The target is triosephosphate isomerase from Buchnera aphidicola.

Target sequence: MIKPIIIGNWKLNGTQQSIKNFLKLLKNFLIDYHKKCTVVISLPVLYSYLMQKLLFSKNKNFFLGAQNVDNHCSGSFTGDISPFMLKDIGIKYVIIGHSERRFNYKETDRMIANKFYLLKQENLIPVLCIGETKQEKVENNTINICKKQIDLIFDVCGIKAFNNSIIAYEPVWAIGSKISATPQEAQFIAGFIRQYIHSQTKNRIKNFFIQYGGSVTQYNAKNIIQQKDIDGFLLGRAALQIEEFIAIIKTINM

Starting nanobody, numbered sequentially along the chain: QVQLQESGGGLVQAGGSLRLSCAASGSISSLSMMGWYRQAPGKEREFVATIFNNGYALYADSVKGRFTISRDNAKNTVYLQMNSLKPEDTAVYYCAVRPSDKKSRSGVYDYWGQGTQVTVSS

Predicted starting complex, target first:
Amino acid sequence: MIKPIIIGNWKLNGTQQSIKNFLKLLKNFLIDYHKKCTVVISLPVLYSYLMQKLLFSKNKNFFLGAQNVDNHCSGSFTGDISPFMLKDIGIKYVIIGHSERRFNYKETDRMIANKFYLLKQENLIPVLCIGETKQEKVENNTINICKKQIDLIFDVCGIKAFNNSIIAYEPVWAIGSKISATPQEAQFIAGFIRQYIHSQTKNRIKNFFIQYGGSVTQYNAKNIIQQKDIDGFLLGRAALQIEEFIAIIKTINM
Amino acid sequence: QVQLQESGGGLVQAGGSLRLSCAASGSISSLSMMGWYRQAPGKEREFVATIFNNGYALYADSVKGRFTISRDNAKNTVYLQMNSLKPEDTAVYYCAVRPSDKKSRSGVYDYWGQGTQVTVSS
Repeated sequence: MIKPIIIGNWKLNGTQQSIKNFLKLLKNFLIDYHKKCTVVISLPVLYSYLMQKLLFSKNKNFFLGAQNVDNHCSGSFTGDISPFMLKDIGIKYVIIGHSERRFNYKETDRMIANKFYLLKQENLIPVLCIGETKQEKVENNTINICKKQIDLIFDVCGIKAFNNSIIAYEPVWAIGSKISATPQEAQFIAGFIRQYIHSQTKNRIKNFFIQYGGSVTQYNAKNIIQQKDIDGFLLGRAALQIEEFIAIIKTINM
Repeated sequence: QVQLQESGGGLVQAGGSLRLSCAASGSISSLSMMGWYRQAPGKEREFVATIFNNGYALYADSVKGRFTISRDNAKNTVYLQMNSLKPEDTAVYYCAVRPSDKKSRSGVYDYWGQGTQVTVSS
């Protein structure tokens, strides 16, 4: 059985104190869950070094992640954060290509593929967000949108790109709404992603995981995680409330 | 627990057609994917086509427009209609299936057939 990977994306939320309180409670809870799941909390980067230093953990299943990385290794890029800097402070998982960045910051597929490449060069784990808009779903174009986003990773990074990586399928219409994909819809897209990547490579992919994101709650999580090709969740709102986050972890491990 | 029976291979002239079929039997509730792979002598096994339980089909670039995959969900059978065959299509063709139920993954497909020979003469 593949151990679920749960990533909490805090987005632009939290203070020093609220993050510390959340992580302490979560760390205590995870003592009993160290063999049952892997948990990543992607904080605002400003707090990640301090929290890593303060919350030294003997758990092998609890990590901090980043919500973004910038598109350069070094140099005259005032304000940017490089993949090496993230690695240097102990970050292992890095979210890239989130729909909010695609929309609000006009991140292109090419820019995201370059971020993917740079993360791989530092042996970090990219968490690549893909998904269709509502219009694209209505036009029956979901598969083509996912394929296009995956194809550019192959073009920039090569056929072994997805080794040691995560794709988070997060349909834009499900983010911040009361509506998620059905388990069957999520499974179809995850199954397509896995088969497509396998079909484009000459070798088996190693350590490649597929997550679902978008309106996941304690009430739908079990039915979604039970799908053959869903390996975990990228959680937004549910990741900000310790009780909801714990409830999701409990229900998927029942 | 799932058994695959392939049929329809054989010798055919270039430009000809063949239809492969593969019936899955045993303890399964449903199949999320069914597909075809092929292996030419001295080469690695390569993807040919996949069909999902909702009818969506995915093809290798080398066979698009010439091959058509279809399935009969009631019979748990997958078909491969191969038209405009070329000598390069000569290979052993393998059926593969994937049940919908959650289990440990060892690859994309959980069950494989024994293969059927397709030989395309020039």

All structures and binding outcomes here are computed predictions, and none has been tested by experiment.

The first mutant makes two replacements in the nanobody: L to T at position 58 in CDR2, and Y to R at position 109 in CDR3. L58 rests against target F192 and Y196, and Y109 against target Q195. The calculation strongly disfavors the pair, so the starting design remains the current lead. No reliable binding pose emerges. Lost hydrophobic contact may be the cause, but neither replacement can be singled out.

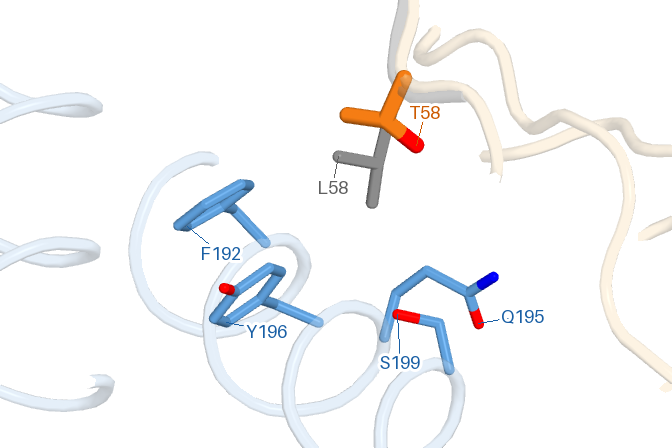
L to T at position 58, overlaid on the earlier pose, with the old side chain gray, the new one orange and target residues, including F192 and Y196, blue. In every panel, a dashed line is a polar contact in that particular model; some don't hold up in repeat predictions, and the text doesn't count them.

In CDR3, S to L at position 100 replaces a serine that only grazes target K228. This mutant is predicted to bind more tightly and becomes the current lead. The leucine reaches target Q187, and that added packing probably outweighs the contacts that binder R105 gives up with target R194 and K228.

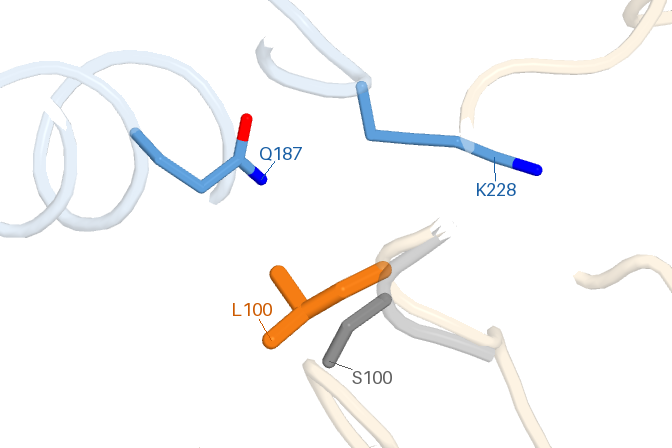
S to L at position 100, with target Q187 and K228.

L to A at position 100 then shortens the side chain touching target Q187. Predicted binding is weaker, and leucine stays. Alanine only brushes target K228, and binder D101 loses its backbone hydrogen bond to that lysine. The position seems to need length.

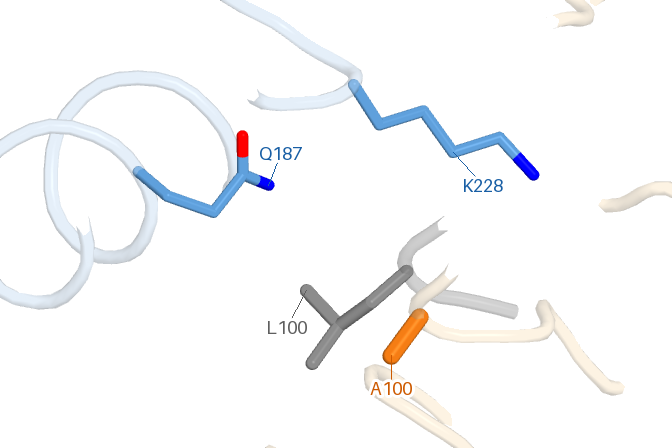
L to A at position 100, with target Q187 and K228.

L to F at position 58 puts a ring where leucine meets target F192 and Y196. The prediction is essentially unchanged, and leucine is kept. Phenylalanine touches the same aromatic pair, suggesting that either hydrophobic side chain can cover it.

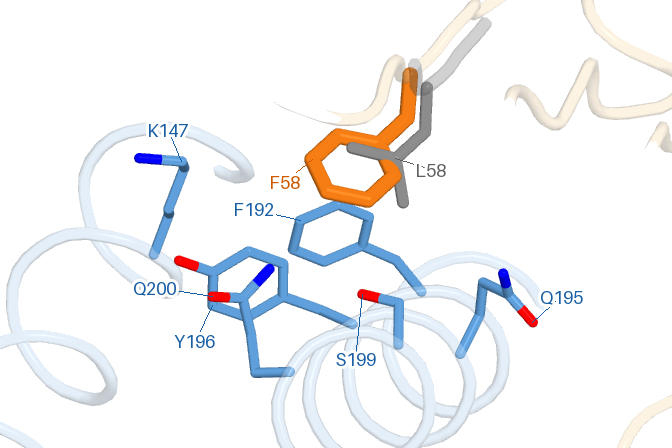
L to F at position 58, near target F192 and Y196.

In CDR1, S to D at position 32 replaces a serine in faint contact with target Q187. The calculation favors this mutant, making it the current lead. Aspartate accepts a hydrogen bond from target Q187, and binder M33 gains contact with target G191. These gains apparently offset the nearby negative charge of target D229.

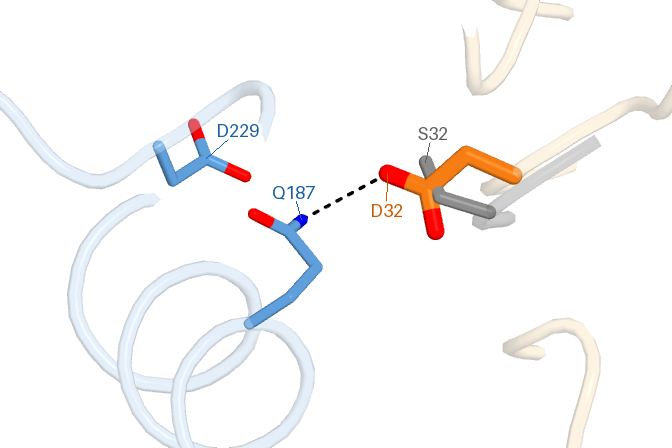
S to D at position 32, with target Q187 and D229.

Next door, M to Q at position 33 alters a residue lying against target G191 and Q195. Predicted binding holds about level, and methionine stays. Glutamine scarcely reaches either residue, and binder T50 and F52 lose their respective hydrogen bond and packing with target Q195. The contacts do not explain why this costs so little.

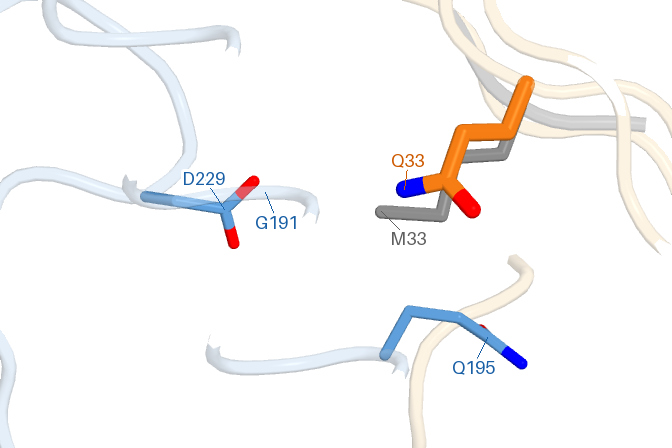
M to Q at position 33, near target G191 and Q195.

A CDR3 mutant combines R to D at position 98 with K to V at position 102. Both original residues touch target K228, and R98 forms a salt bridge with target D229. The mutant is predicted to bind far more weakly and is dropped. The nanobody adopts a different pose, with D98 meeting target K147 and Y196 while V102 has no stable partner. Reversing the charge opposite target D229 is a plausible cause, though the replacements are not tested separately.

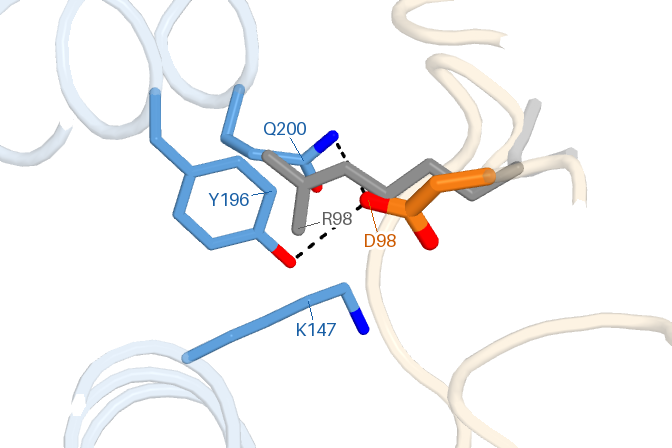
R to D at position 98, with the old binder overlaid on the new pose near target K147 and Y196.

F to Y at position 52 adds a hydroxyl to a CDR2 ring nestled against target F188, G191, F192 and Q195. Predicted binding falls sharply, so phenylalanine is retained. Tyrosine keeps only the two aromatic contacts, perhaps because this snug site cannot accommodate an extra polar group.

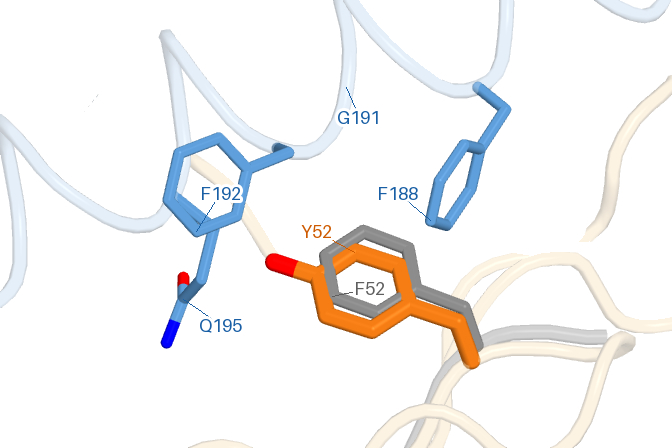
F to Y at position 52, with target F188, G191, F192 and Q195.

In CDR3, D to S at position 110 replaces the salt-bridge partner of target K228. The calculation disfavors it, and the current lead stands. Serine makes no lasting contact, and the hydrogen bond from binder D32 to target Q187 also disappears. The charge pair probably helps anchor the loop.

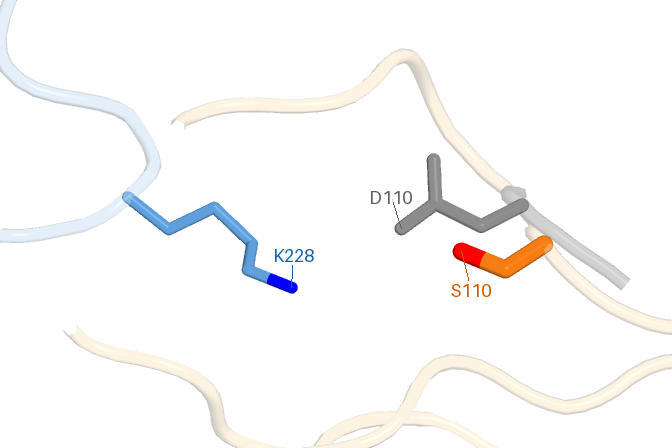
D to S at position 110, with target K228.

Another mutant pairs Y to H at position 56 with Y to D at position 109. Y56, in CDR2, covers target I143, F188 and F192, while Y109 now only skims target Q195. Binding is predicted to weaken, and neither replacement is kept. Histidine misses target F192, and aspartate has no steady partner. Binder D32, M33 and V108 also lose contacts, although framework E44 gains a salt bridge to target K202. Poorer coverage by the smaller ring may contribute.

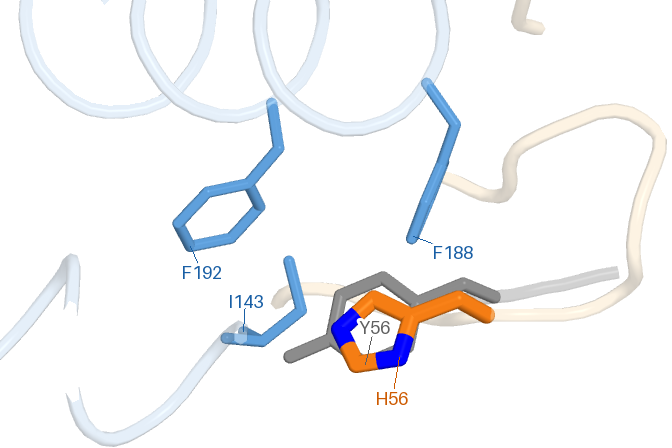
Y to H at position 56, with target I143, F188 and F192.

V to I at position 108 enlarges a CDR3 residue touching target Q195 and H198. The calculation shows no real preference, so valine remains. Isoleucine also reaches target R194, but binder M33 loses target G191, and the two effects may cancel.

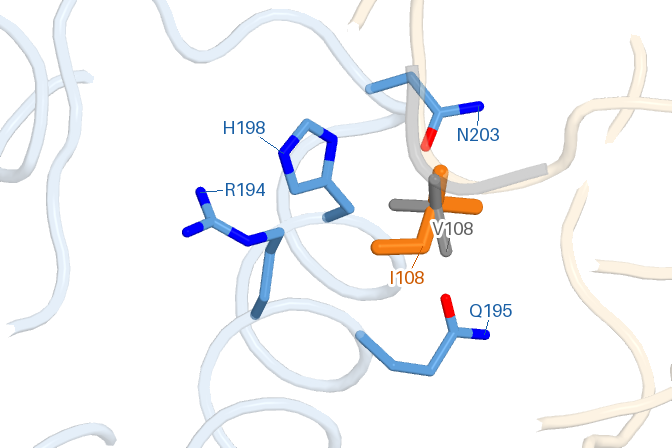
V to I at position 108, near target R194, Q195 and H198.

R to W at position 105 replaces a CDR3 arginine that forms a salt bridge with target D231, hydrogen-bonds to the backbone of target K228 and lies against the like-charged target R194. This mutant is disfavored by the calculation and set aside. Tryptophan rests on target R194 and K228 but makes neither polar interaction. Those bonds seem to be worth more than relief from charge repulsion.

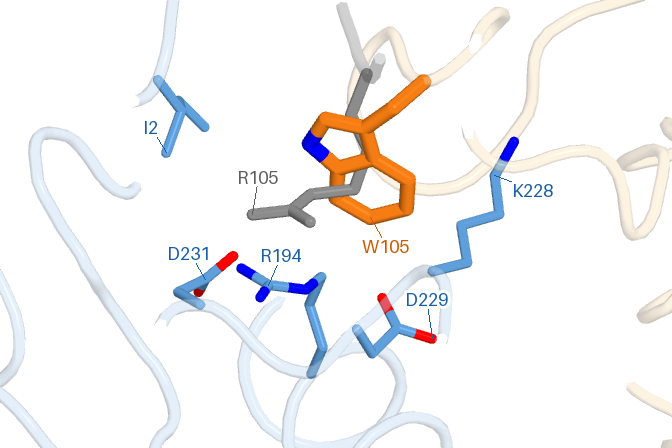
R to W at position 105, near target R194, K228 and D231.

Y to F at position 56 comes together with L to G at position 100. The tyrosine contacts target I143, F188 and F192, and the leucine target Q187. The pair is predicted to bind more weakly, leaving the current lead in place. Phenylalanine preserves the ring's contacts, whereas glycine loses target Q187. The earlier alanine result points to position 100 as the likelier cause.

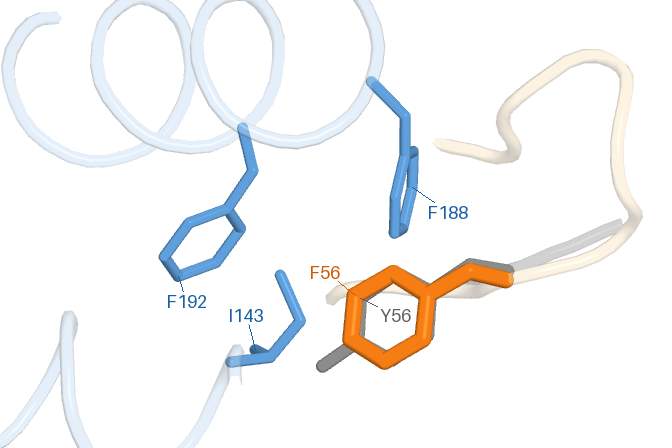
Y to F at position 56, with target I143, F188 and F192.

L to I at position 58 moves the branch point of the side chain touching target F192 and Y196. The calculation disfavors the isomer, and it is not adopted. Isoleucine loses target Y196, and binder M33 loses target G191. Branching next to the backbone may fit poorly here, which would also apply to the earlier threonine.

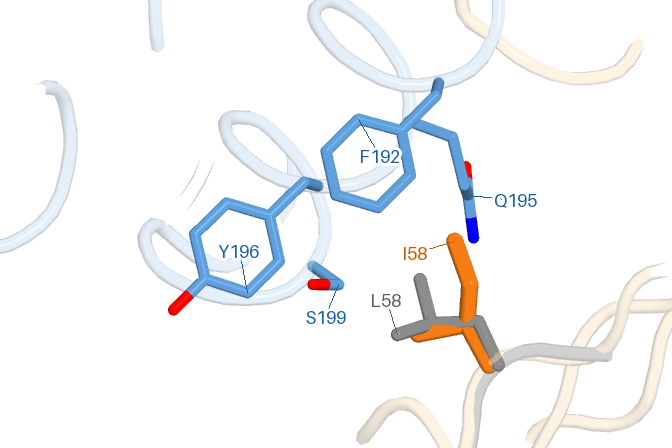
L to I at position 58, near target F192 and Y196.

L to F at position 58 returns alongside P to D at position 99 in CDR3. The leucine sits on target F192 and Y196, and the proline hardly meets target K228. Predicted binding is tighter, and this mutant becomes the current lead. F58 adds contact with target Q195, and D99 makes a backbone hydrogen bond to target K228. Binder L100 and Y109 gain packing, and R105 adds a salt bridge to target D229, while D32 loses its hydrogen bond and M33 and F52 lose some packing. Since F58 alone is neutral in an earlier lead, replacing proline may be what lets CDR3 settle, but that replacement is never tested alone.

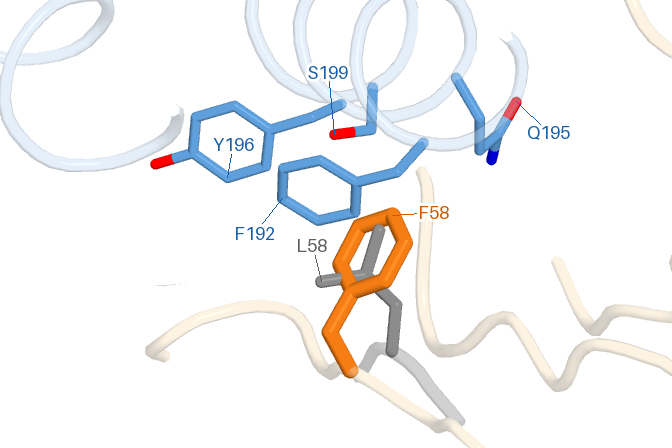
L to F at position 58, near target F192, Q195 and Y196.

This mutant is the best design overall and is predicted to bind far more tightly than the starting nanobody. It carries S to D at position 32, L to F at position 58, P to D at position 99 and S to L at position 100.

Final sequence: QVQLQESGGGLVQAGGSLRLSCAASGSISSLDMMGWYRQAPGKEREFVATIFNNGYAFYADSVKGRFTISRDNAKNTVYLQMNSLKPEDTAVYYCAVRDLDKKSRSGVYDYWGQGTQVTVSS

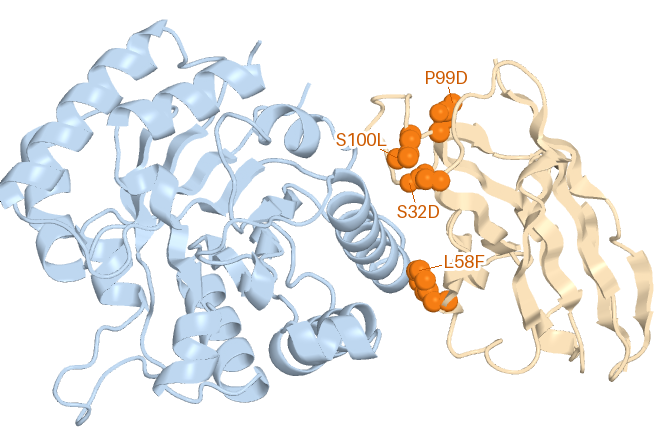
The final complex, with the target pale blue, the binder pale orange and side chains that differ from the start as orange spheres.

The predictions favor a binder that covers the target's helical patch of F188, F192 and Y196 with hydrophobic CDR2 side chains: phenylalanine at 52, a large aromatic such as tyrosine at 56, and leucine or phenylalanine at 58. Beside this patch, binder Y37 and T50 hydrogen-bond to target Q195, while positions 33 and 108 tolerate the replacements tried.

At the target's charged loop, the predictions favor complementary CDR3 charges, with R98 and R105 facing the acidic D229 and D231 region and D110 facing target K228. They also favor leucine at binder position 100 to reach target Q187, aspartate at 32, and aspartate at 99 when paired with F58.

In the binder, they argue against a hydroxyl on the ring at 52, branching next to the backbone at 58, very small residues at 100, and removing the CDR3 salt bridges.